Student: Which surface of the target, a C2 domain-containing protein from Poales, does this nanobody cover?

Target: MAQCNLGVEVVGAHDLMPKDRHGSACVCVELQFDGQKFRTSVKEKDLNPVWNEHFYFAISDLSDLPNMHLEACIYNVNKELHTRSFLGKVRIIGTSFVPRSEAVMMHYPLEKRGWFSRVKGELGMKVFLTDDP

Starting binder: EVQLLESGGGLVQPGGSLRLSCAASGRTSSIEVMAWFRQAPGKERELVSEIDWDGTTGYADSVKGRFTISRDNSKNTLYLQMNSLKPEDTAVYYCNAKVRVGVRSPNYWGQGTLVTVSS

Co-folded model of the target and the binder:
């Protein structure tokens, strides 16, 4: 049987909430799926960052996709203090994954986590299933 | 599947202090945010304070500088230190947890603990 992977292209984000004292943010995206975690590079002082970075997750059990999800969290990163603050998240259920040939870049509205959270903007990703071993 | 139990409420004079506790049990590893709400007689329930998994805190304007939220992860316990209490702080205080369940984050609530600020 062919192996199957989840491909994720993190294209960029738009209109993010400022988090630093200069009205900006230094941002990265952390992806989690099936016990695996990847992180983009940090884009310094950019509320509309462009990454165009690709990540591939192994899918341990393709028949279990309905119980799985991809989570993408955007963080403002302070490298000097080794801290981060939340800028928004996206969760995409495994039943929505499509083959690479059908996948298009989608803009996902960012969702808040806390009751006081203020979150702005969207995350642009292309998410797809691929047979590439 | 998270259970929350508040304690520490009571009667206190204006200007006094109380410390509320909320013990969490069940699927505590999936808790994303914990919060304190309060409901005074005849009023709607209002958000008081929150702490997320990253340690970020938030406070309602009416309690800033007087209340401090904190968490002891080793005991799965949320605290609210309430200083300089006013009669307007009189309410039933409720613990809340937002818990990750797949793509959703449903809320769980405690039964509440009464705080009365009166001379």
């Amino acid at each position: 049987m062919a192996q199957c992977n989840l491909g994720v292209e993190v294209v960029g984000a738009h209109d993010l909430m400022p988090k630093d004292r200069h009205g900006s943010a230094c941002v990265c995206v952390e992806l989690q799926f099936d016990g695996q975690k990847f992180r983009t590079s940090v884009k310094e002082k950019d509320l509309n960052p462009v990454w165009n970075e690709h990540f591939y997750f192994a899918i341990s059990d393709l028949s279990d996709l309905p119980n799985m999800h991809l989570e993408a969290c955007i963080y403002n990163v302070n490298k000097e203090l080794h801290t981060r603050s939340f800028l928004g998240k996206v969760r995409i259920i495994g039943t929505s994954f499509v083959p690479r040939s059908e996948a298009v870049m989608m803009h996902y509205p960012l969702e808040k986590r806390g009751w006081f959270s203020r979150v702005k903007g969207e995350l642009g990703m292309k998410v797809f299933l691929t047979d590439d071993p | 599947e998270v259970q929350l139990l508040e304690s520490g409420g009571g009667l206190v004079q204006p200007g006094g202090s109380l410390r509320l506790s909320c013990a969490a049990s069940g699927r505590t590893s999936s808790i994303e945010v914990m919060a304190w709400f309060r409901q005074a007689p005849g009023k709607e329930r209002e958000l008081v304070s929150e702490i997320d998994w990253d340690g970020t805190t938030g406070y309602a304007d009416s309690v800033k500088g007087r209340f401090t939220i904190s968490r002891d992860n080793s005991k799965n316990t949320l605290y609210l230190q309430m200083n300089s209490l006013k009669p307007e702080d009189t309410a039933v205080y409720y613990c809340n947890a937002k818990v990750r369940v797949g793509v959703r984050s449903p809320n769980y609530w405690g039964q509440g603990t009464l705080v009365t600020v009166s001379s």

Tutor: Several strands and a neighbouring loop, with both charged and aromatic side chains. Every structure and change in binding here is predicted, not measured. Numbering is sequential along each chain, with no antibody scheme, and "the reference" means the best design so far.

Student: The first trial makes T56E in CDR2 and S105T in CDR3. Binder Thr56 has no steady contact; Ser105 hydrogen-bonds to target Arg91. Is the variant worse at binding?

Tutor: No, it is predicted to be better and becomes the reference. Thr105 keeps the bond, and Glu56 forms a salt bridge with target Lys19. That may explain the gain, though neither edit is isolated.

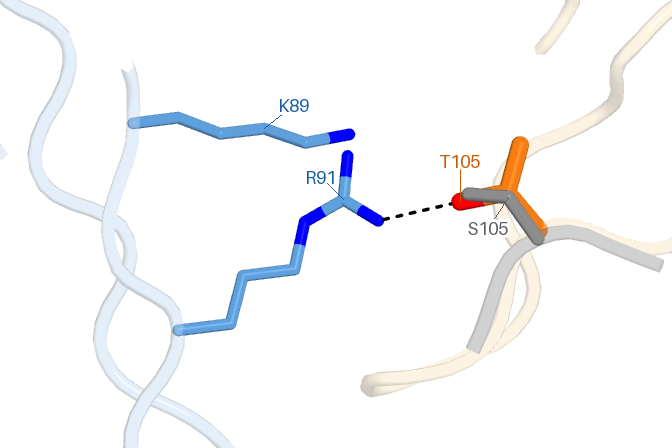
S105T beside target Lys89 and Arg91, with the old side chain gray, the new orange and the target blue. Here and below, any dashes link polar atoms that lie close in one sampled model; the text follows the consensus of the predictions, so the two can differ.

Student: Binder Glu32 in CDR1 bridges to target Lys89 and Arg91; Glu50 in CDR2 hydrogen-bonds to the backbone of target Trp115 and Phe116. Do E32D and E50F impair binding?

Tutor: Yes, predicted binding is severely impaired, and no reliable pose emerges. Phenylalanine cannot accept those hydrogen bonds, and aspartate may be too short for the bridges.

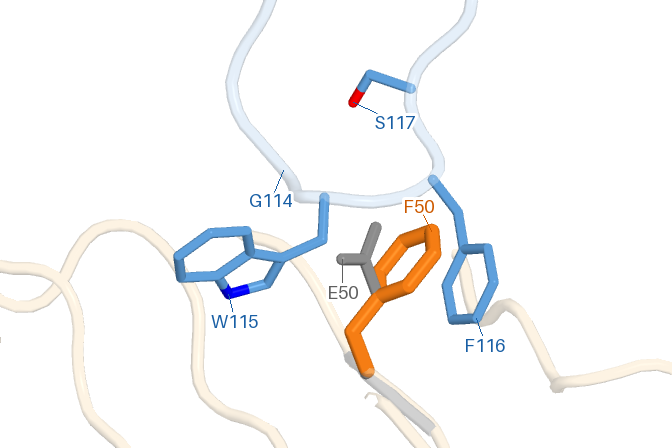
E50F, overlaid on the reference pose, beside target Trp115 and Phe116.

Student: E32L replaces that bridging glutamate, and V103Q a CDR3 valine resting on target His69, Arg91 and Ile93. Would this variant outcompete the reference?

Tutor: No, it is expected to lose badly. Its placement is uncertain, but removing a charge and making a nonpolar contact polar could both hurt.

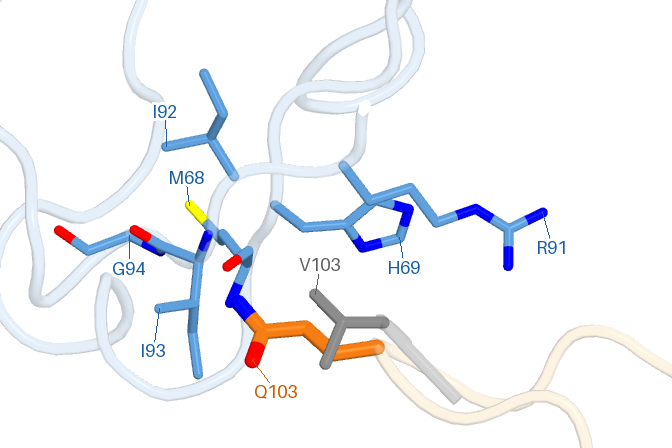
V103Q, overlaid on the reference pose, beside target His69, Arg91 and Ile93.

Student: Binder Asp52 in CDR2 pairs with target Arg113, and Lys98 in CDR3 lies against target Trp115. After D52L and K98M, does binding go down?

Tutor: Yes, predicted binding drops. Both replacements still touch those partners, but leucine cannot form the salt bridge, and binder Val33 loses contacts too. The missing charge is a plausible cause.

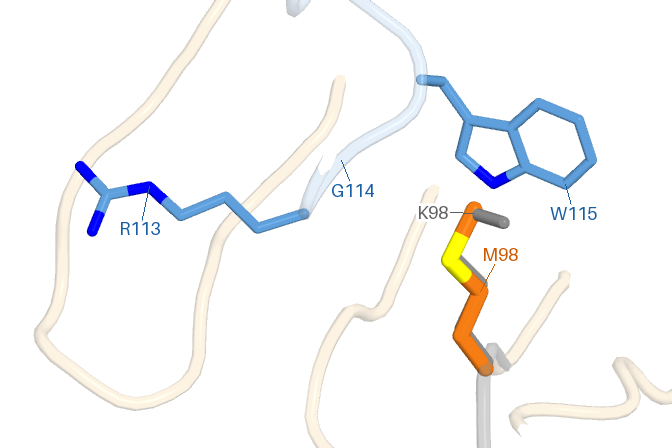
K98M near target Gly114 and Trp115, with the old binder overlaid on the new pose.

Student: Binder Ala35 in CDR1 grazes target Trp115, and Val103 touches target His69, Arg91 and Ile93. With A35V and V103I, would binding suffer?

Tutor: No, it is predicted to hold about steady, and the reference stays. Val35 meets Trp115, while Ile103 loses only Arg91. Slightly larger nonpolar side chains seem tolerated.

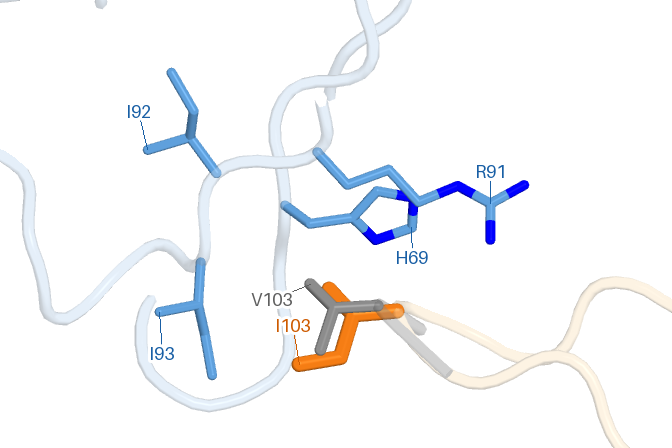
V103I beside target His69, Arg91 and Ile93.

Student: Binder Glu50 holds the target loop's backbone, Asp52 pairs with target Arg113, and Tyr59 brushes target Phe116. Do E50H, D52I and Y59W, all in CDR2, cost anything?

Tutor: Yes, much of the predicted binding is lost, with no dependable pose. Removing two acids that grip one loop is the likely reason.

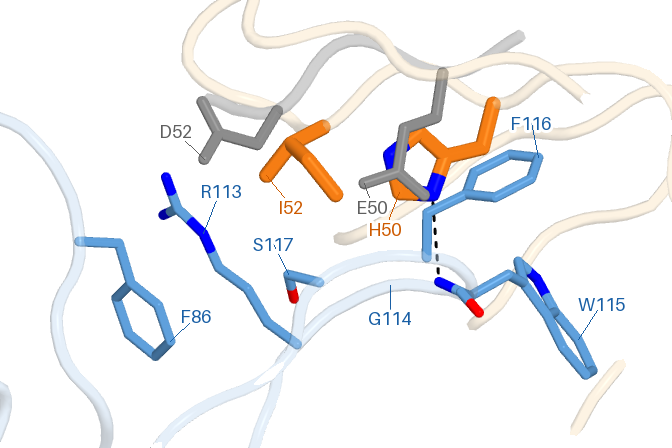
E50H and D52I near target Arg113, Trp115 and Phe116.

Student: Next come D52H, R100L and T105S. Binder Asp52 bridges to target Arg113; in CDR3, Arg100 leans on target Arg91 and Thr105 hydrogen-bonds to it. Is this variant worse?

Tutor: Yes, far worse in the prediction, and it cannot be placed confidently. Serine at 105 made the same bond originally, so suspicion falls on the other two edits.

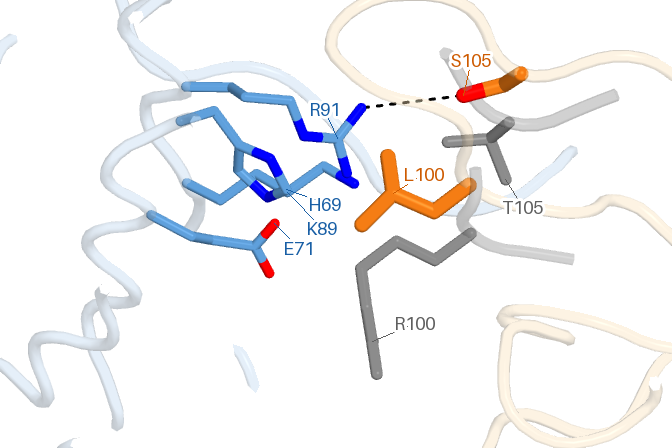
R100L and T105S near target His69, Glu71, Lys89 and Arg91.

Student: Binder Asp54 in CDR2 bridges to target Arg84 and Arg113, Tyr59 skims target Phe116, and Lys98 contacts target Trp115. Do D54E, Y59N and K98D impair binding?

Tutor: Yes, modelled binding weakens. Glu54 keeps both bridges, but Asp98 leaves Trp115 and binder Asp52 loses Arg113. Aspartate probably cannot replace lysine's long carbon chain against the ring.

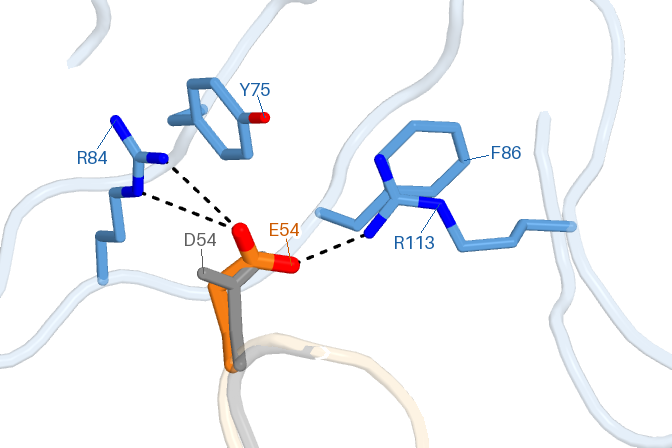
D54E among target Tyr75, Arg84, Phe86 and Arg113.

Student: D54A and E56K replace the acids paired with target Arg84, Arg113 and Lys19. Would this variant outcompete the reference?

Tutor: No, it is expected to lose. Neither new residue makes a lasting contact, suggesting that this positive patch prefers acidic partners.

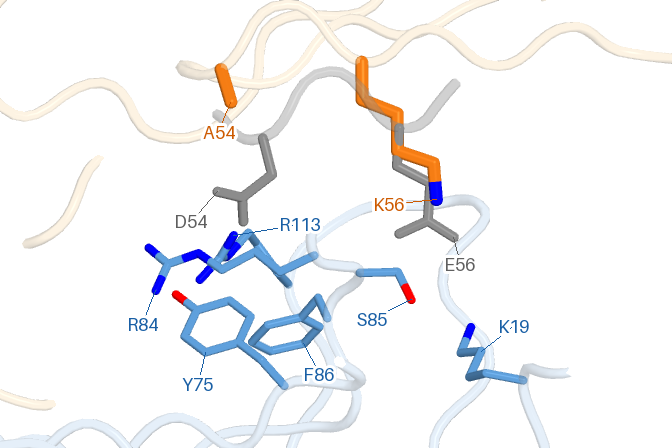
D54A and E56K near target Lys19, Arg84 and Arg113.

Student: Binder Trp53 and Tyr59 in CDR2 graze target Arg113 and Phe116 respectively; Asn107 in CDR3 touches target Trp115. After W53R, Y59S and N107Q, does binding fall?

Tutor: No, predicted binding rises, and all three edits enter the reference. Arg53 lies against Arg113 despite their like charges, Gln107 keeps Trp115, and binder Lys98 gains a hydrogen bond to Arg113's backbone. The loop may fit more snugly, but no single edit can be credited.

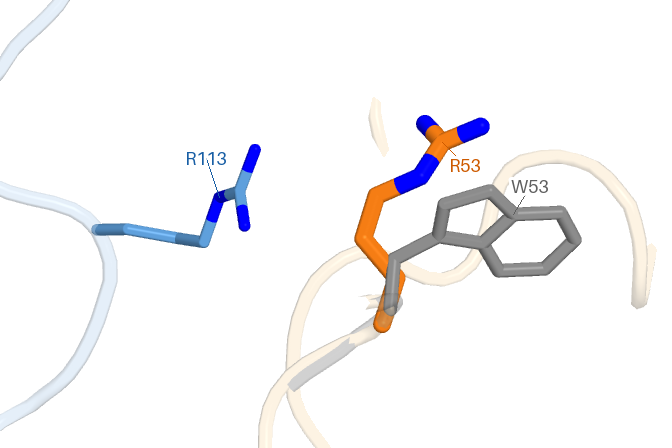
W53R beside target Arg113.

Student: In CDR3, Arg100 hydrogen-bonds to target His69 and leans on target Arg91, which binder Arg104 hardly reaches. With R100K and R104Y, would binding suffer?

Tutor: No, computed binding improves, making this the reference. Lys100 keeps those contacts and adds a salt bridge to target Glu71, while Tyr104 remains peripheral. The new bridge may contribute, although binder Glu32 loses target Lys89.

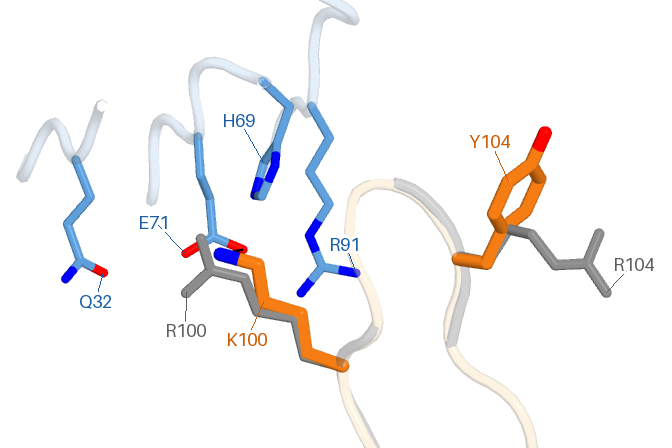
R100K and R104Y near target His69, Glu71 and Arg91.

Student: Binder Arg53 rests on target Arg113, and Gln107 on target Trp115. Do R53D and Q107P cost anything?

Tutor: Yes, the predicted loss is large. Asp53 scarcely reaches Arg113 despite the opposite charge, and Pro107 leaves Trp115. Lost packing may be responsible, and proline could also distort CDR3.

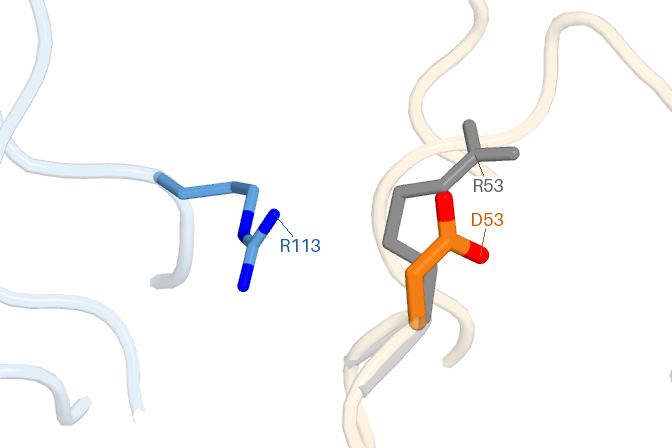
R53D beside target Arg113.

Student: Binder Val33 in CDR1 contacts target Arg113, Gly114 and Trp115; Glu56 holds target Lys19 and Phe86's backbone; Ser59 brushes target Phe116. Is the V33Q, E56Y, S59A variant worse?

Tutor: Yes, it is predicted to be much worse. Tyr56 has no stable contact, and binder Gln33 and Arg53 no longer lie against Arg113. Both losses probably matter.

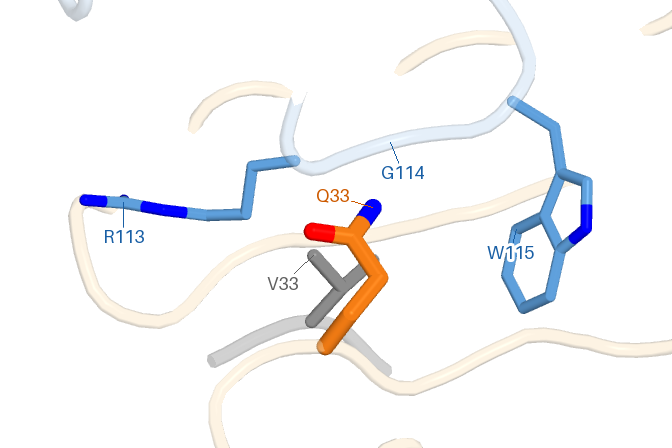
V33Q beside target Arg113, Gly114 and Trp115.

Student: Binder Glu32 pairs with target Arg91, while Lys98 contacts target Trp115 and Arg113's backbone. Do E32W and K98Y impair binding?

Tutor: Yes, predicted binding falls steeply, leaving no trustworthy pose. The rings remove two charges and may crowd the interface.

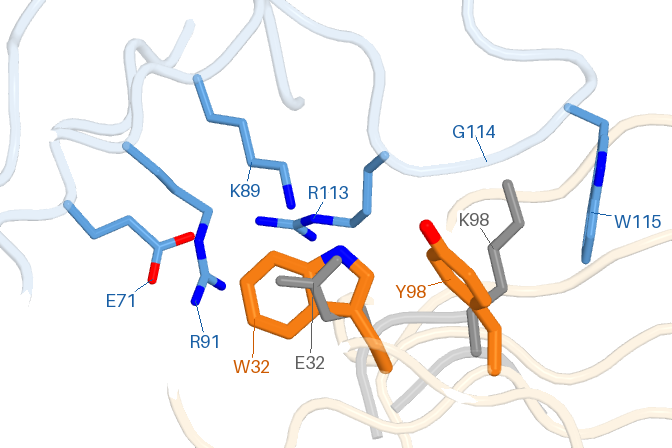
E32W and K98Y near target Arg91, Arg113 and Trp115.

Student: Binder Asp54 bridges to target Arg84 and Arg113, and Glu56 to target Lys19. Would the D54T, E56D variant outcompete the reference?

Tutor: No, it is expected to lose heavily. Both residues still touch the target, but all three bridges vanish. Threonine lacks the charge, and aspartate apparently lacks the reach.

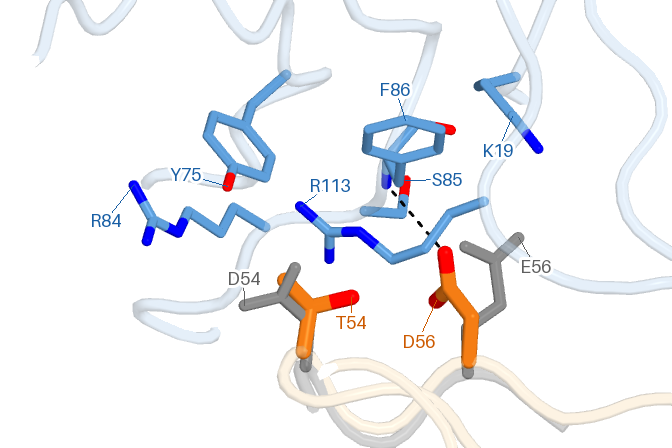
D54T and E56D near target Lys19, Arg84, Phe86 and Arg113.

Student: Which design is best overall?

Tutor: The one carrying W53R, T56E, Y59S, R100K, R104Y, S105T and N107Q. It is predicted to bind far better than the start, with a confidently modelled interface.

Final binder: EVQLLESGGGLVQPGGSLRLSCAASGRTSSIEVMAWFRQAPGKERELVSEIDRDGETGSADSVKGRFTISRDNSKNTLYLQMNSLKPEDTAVYYCNAKVKVGVYTPQYWGQGTLVTVSS

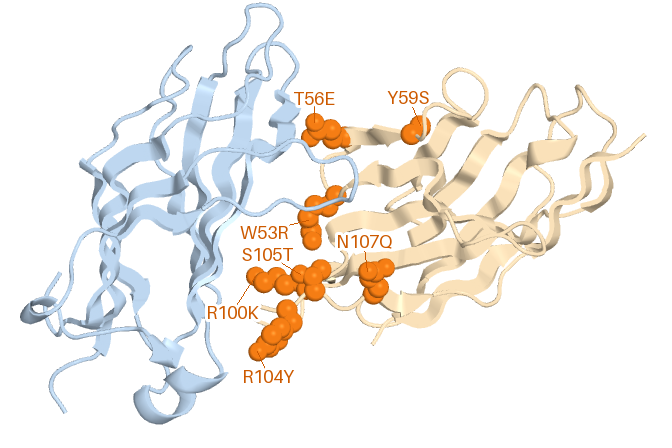
The final complex, with the target pale blue, the binder pale orange and side chains differing from the start as orange spheres.

Student: What does this target want from a binder?

Tutor: The predictions favor enclosing target Trp115 with nonpolar side chains at binder positions 33, 35, 37 and 47, plus the long chains of Lys98 and Gln107, while binder Glu50 holds the loop's backbone.

They also favor binder acids facing the target's positive residues: Glu32 for Arg91, Asp52 for Arg113, Asp54 for Arg84 and Arg113, and Glu56 for Lys19. Binder Arg53 adds packing against Arg113. Along the strands, binder Lys100 suits target Glu71, valine or isoleucine at 103 covers target His69 and Ile93, and a hydroxyl at 105 reaches target Arg91.

The predictions argue against removing those acids, shortening the side chains at 32, 53, 56 or 98, and placing rings at 32, 50 or 98 or proline at 107. Because the edits come in groups, each preference remains an inference.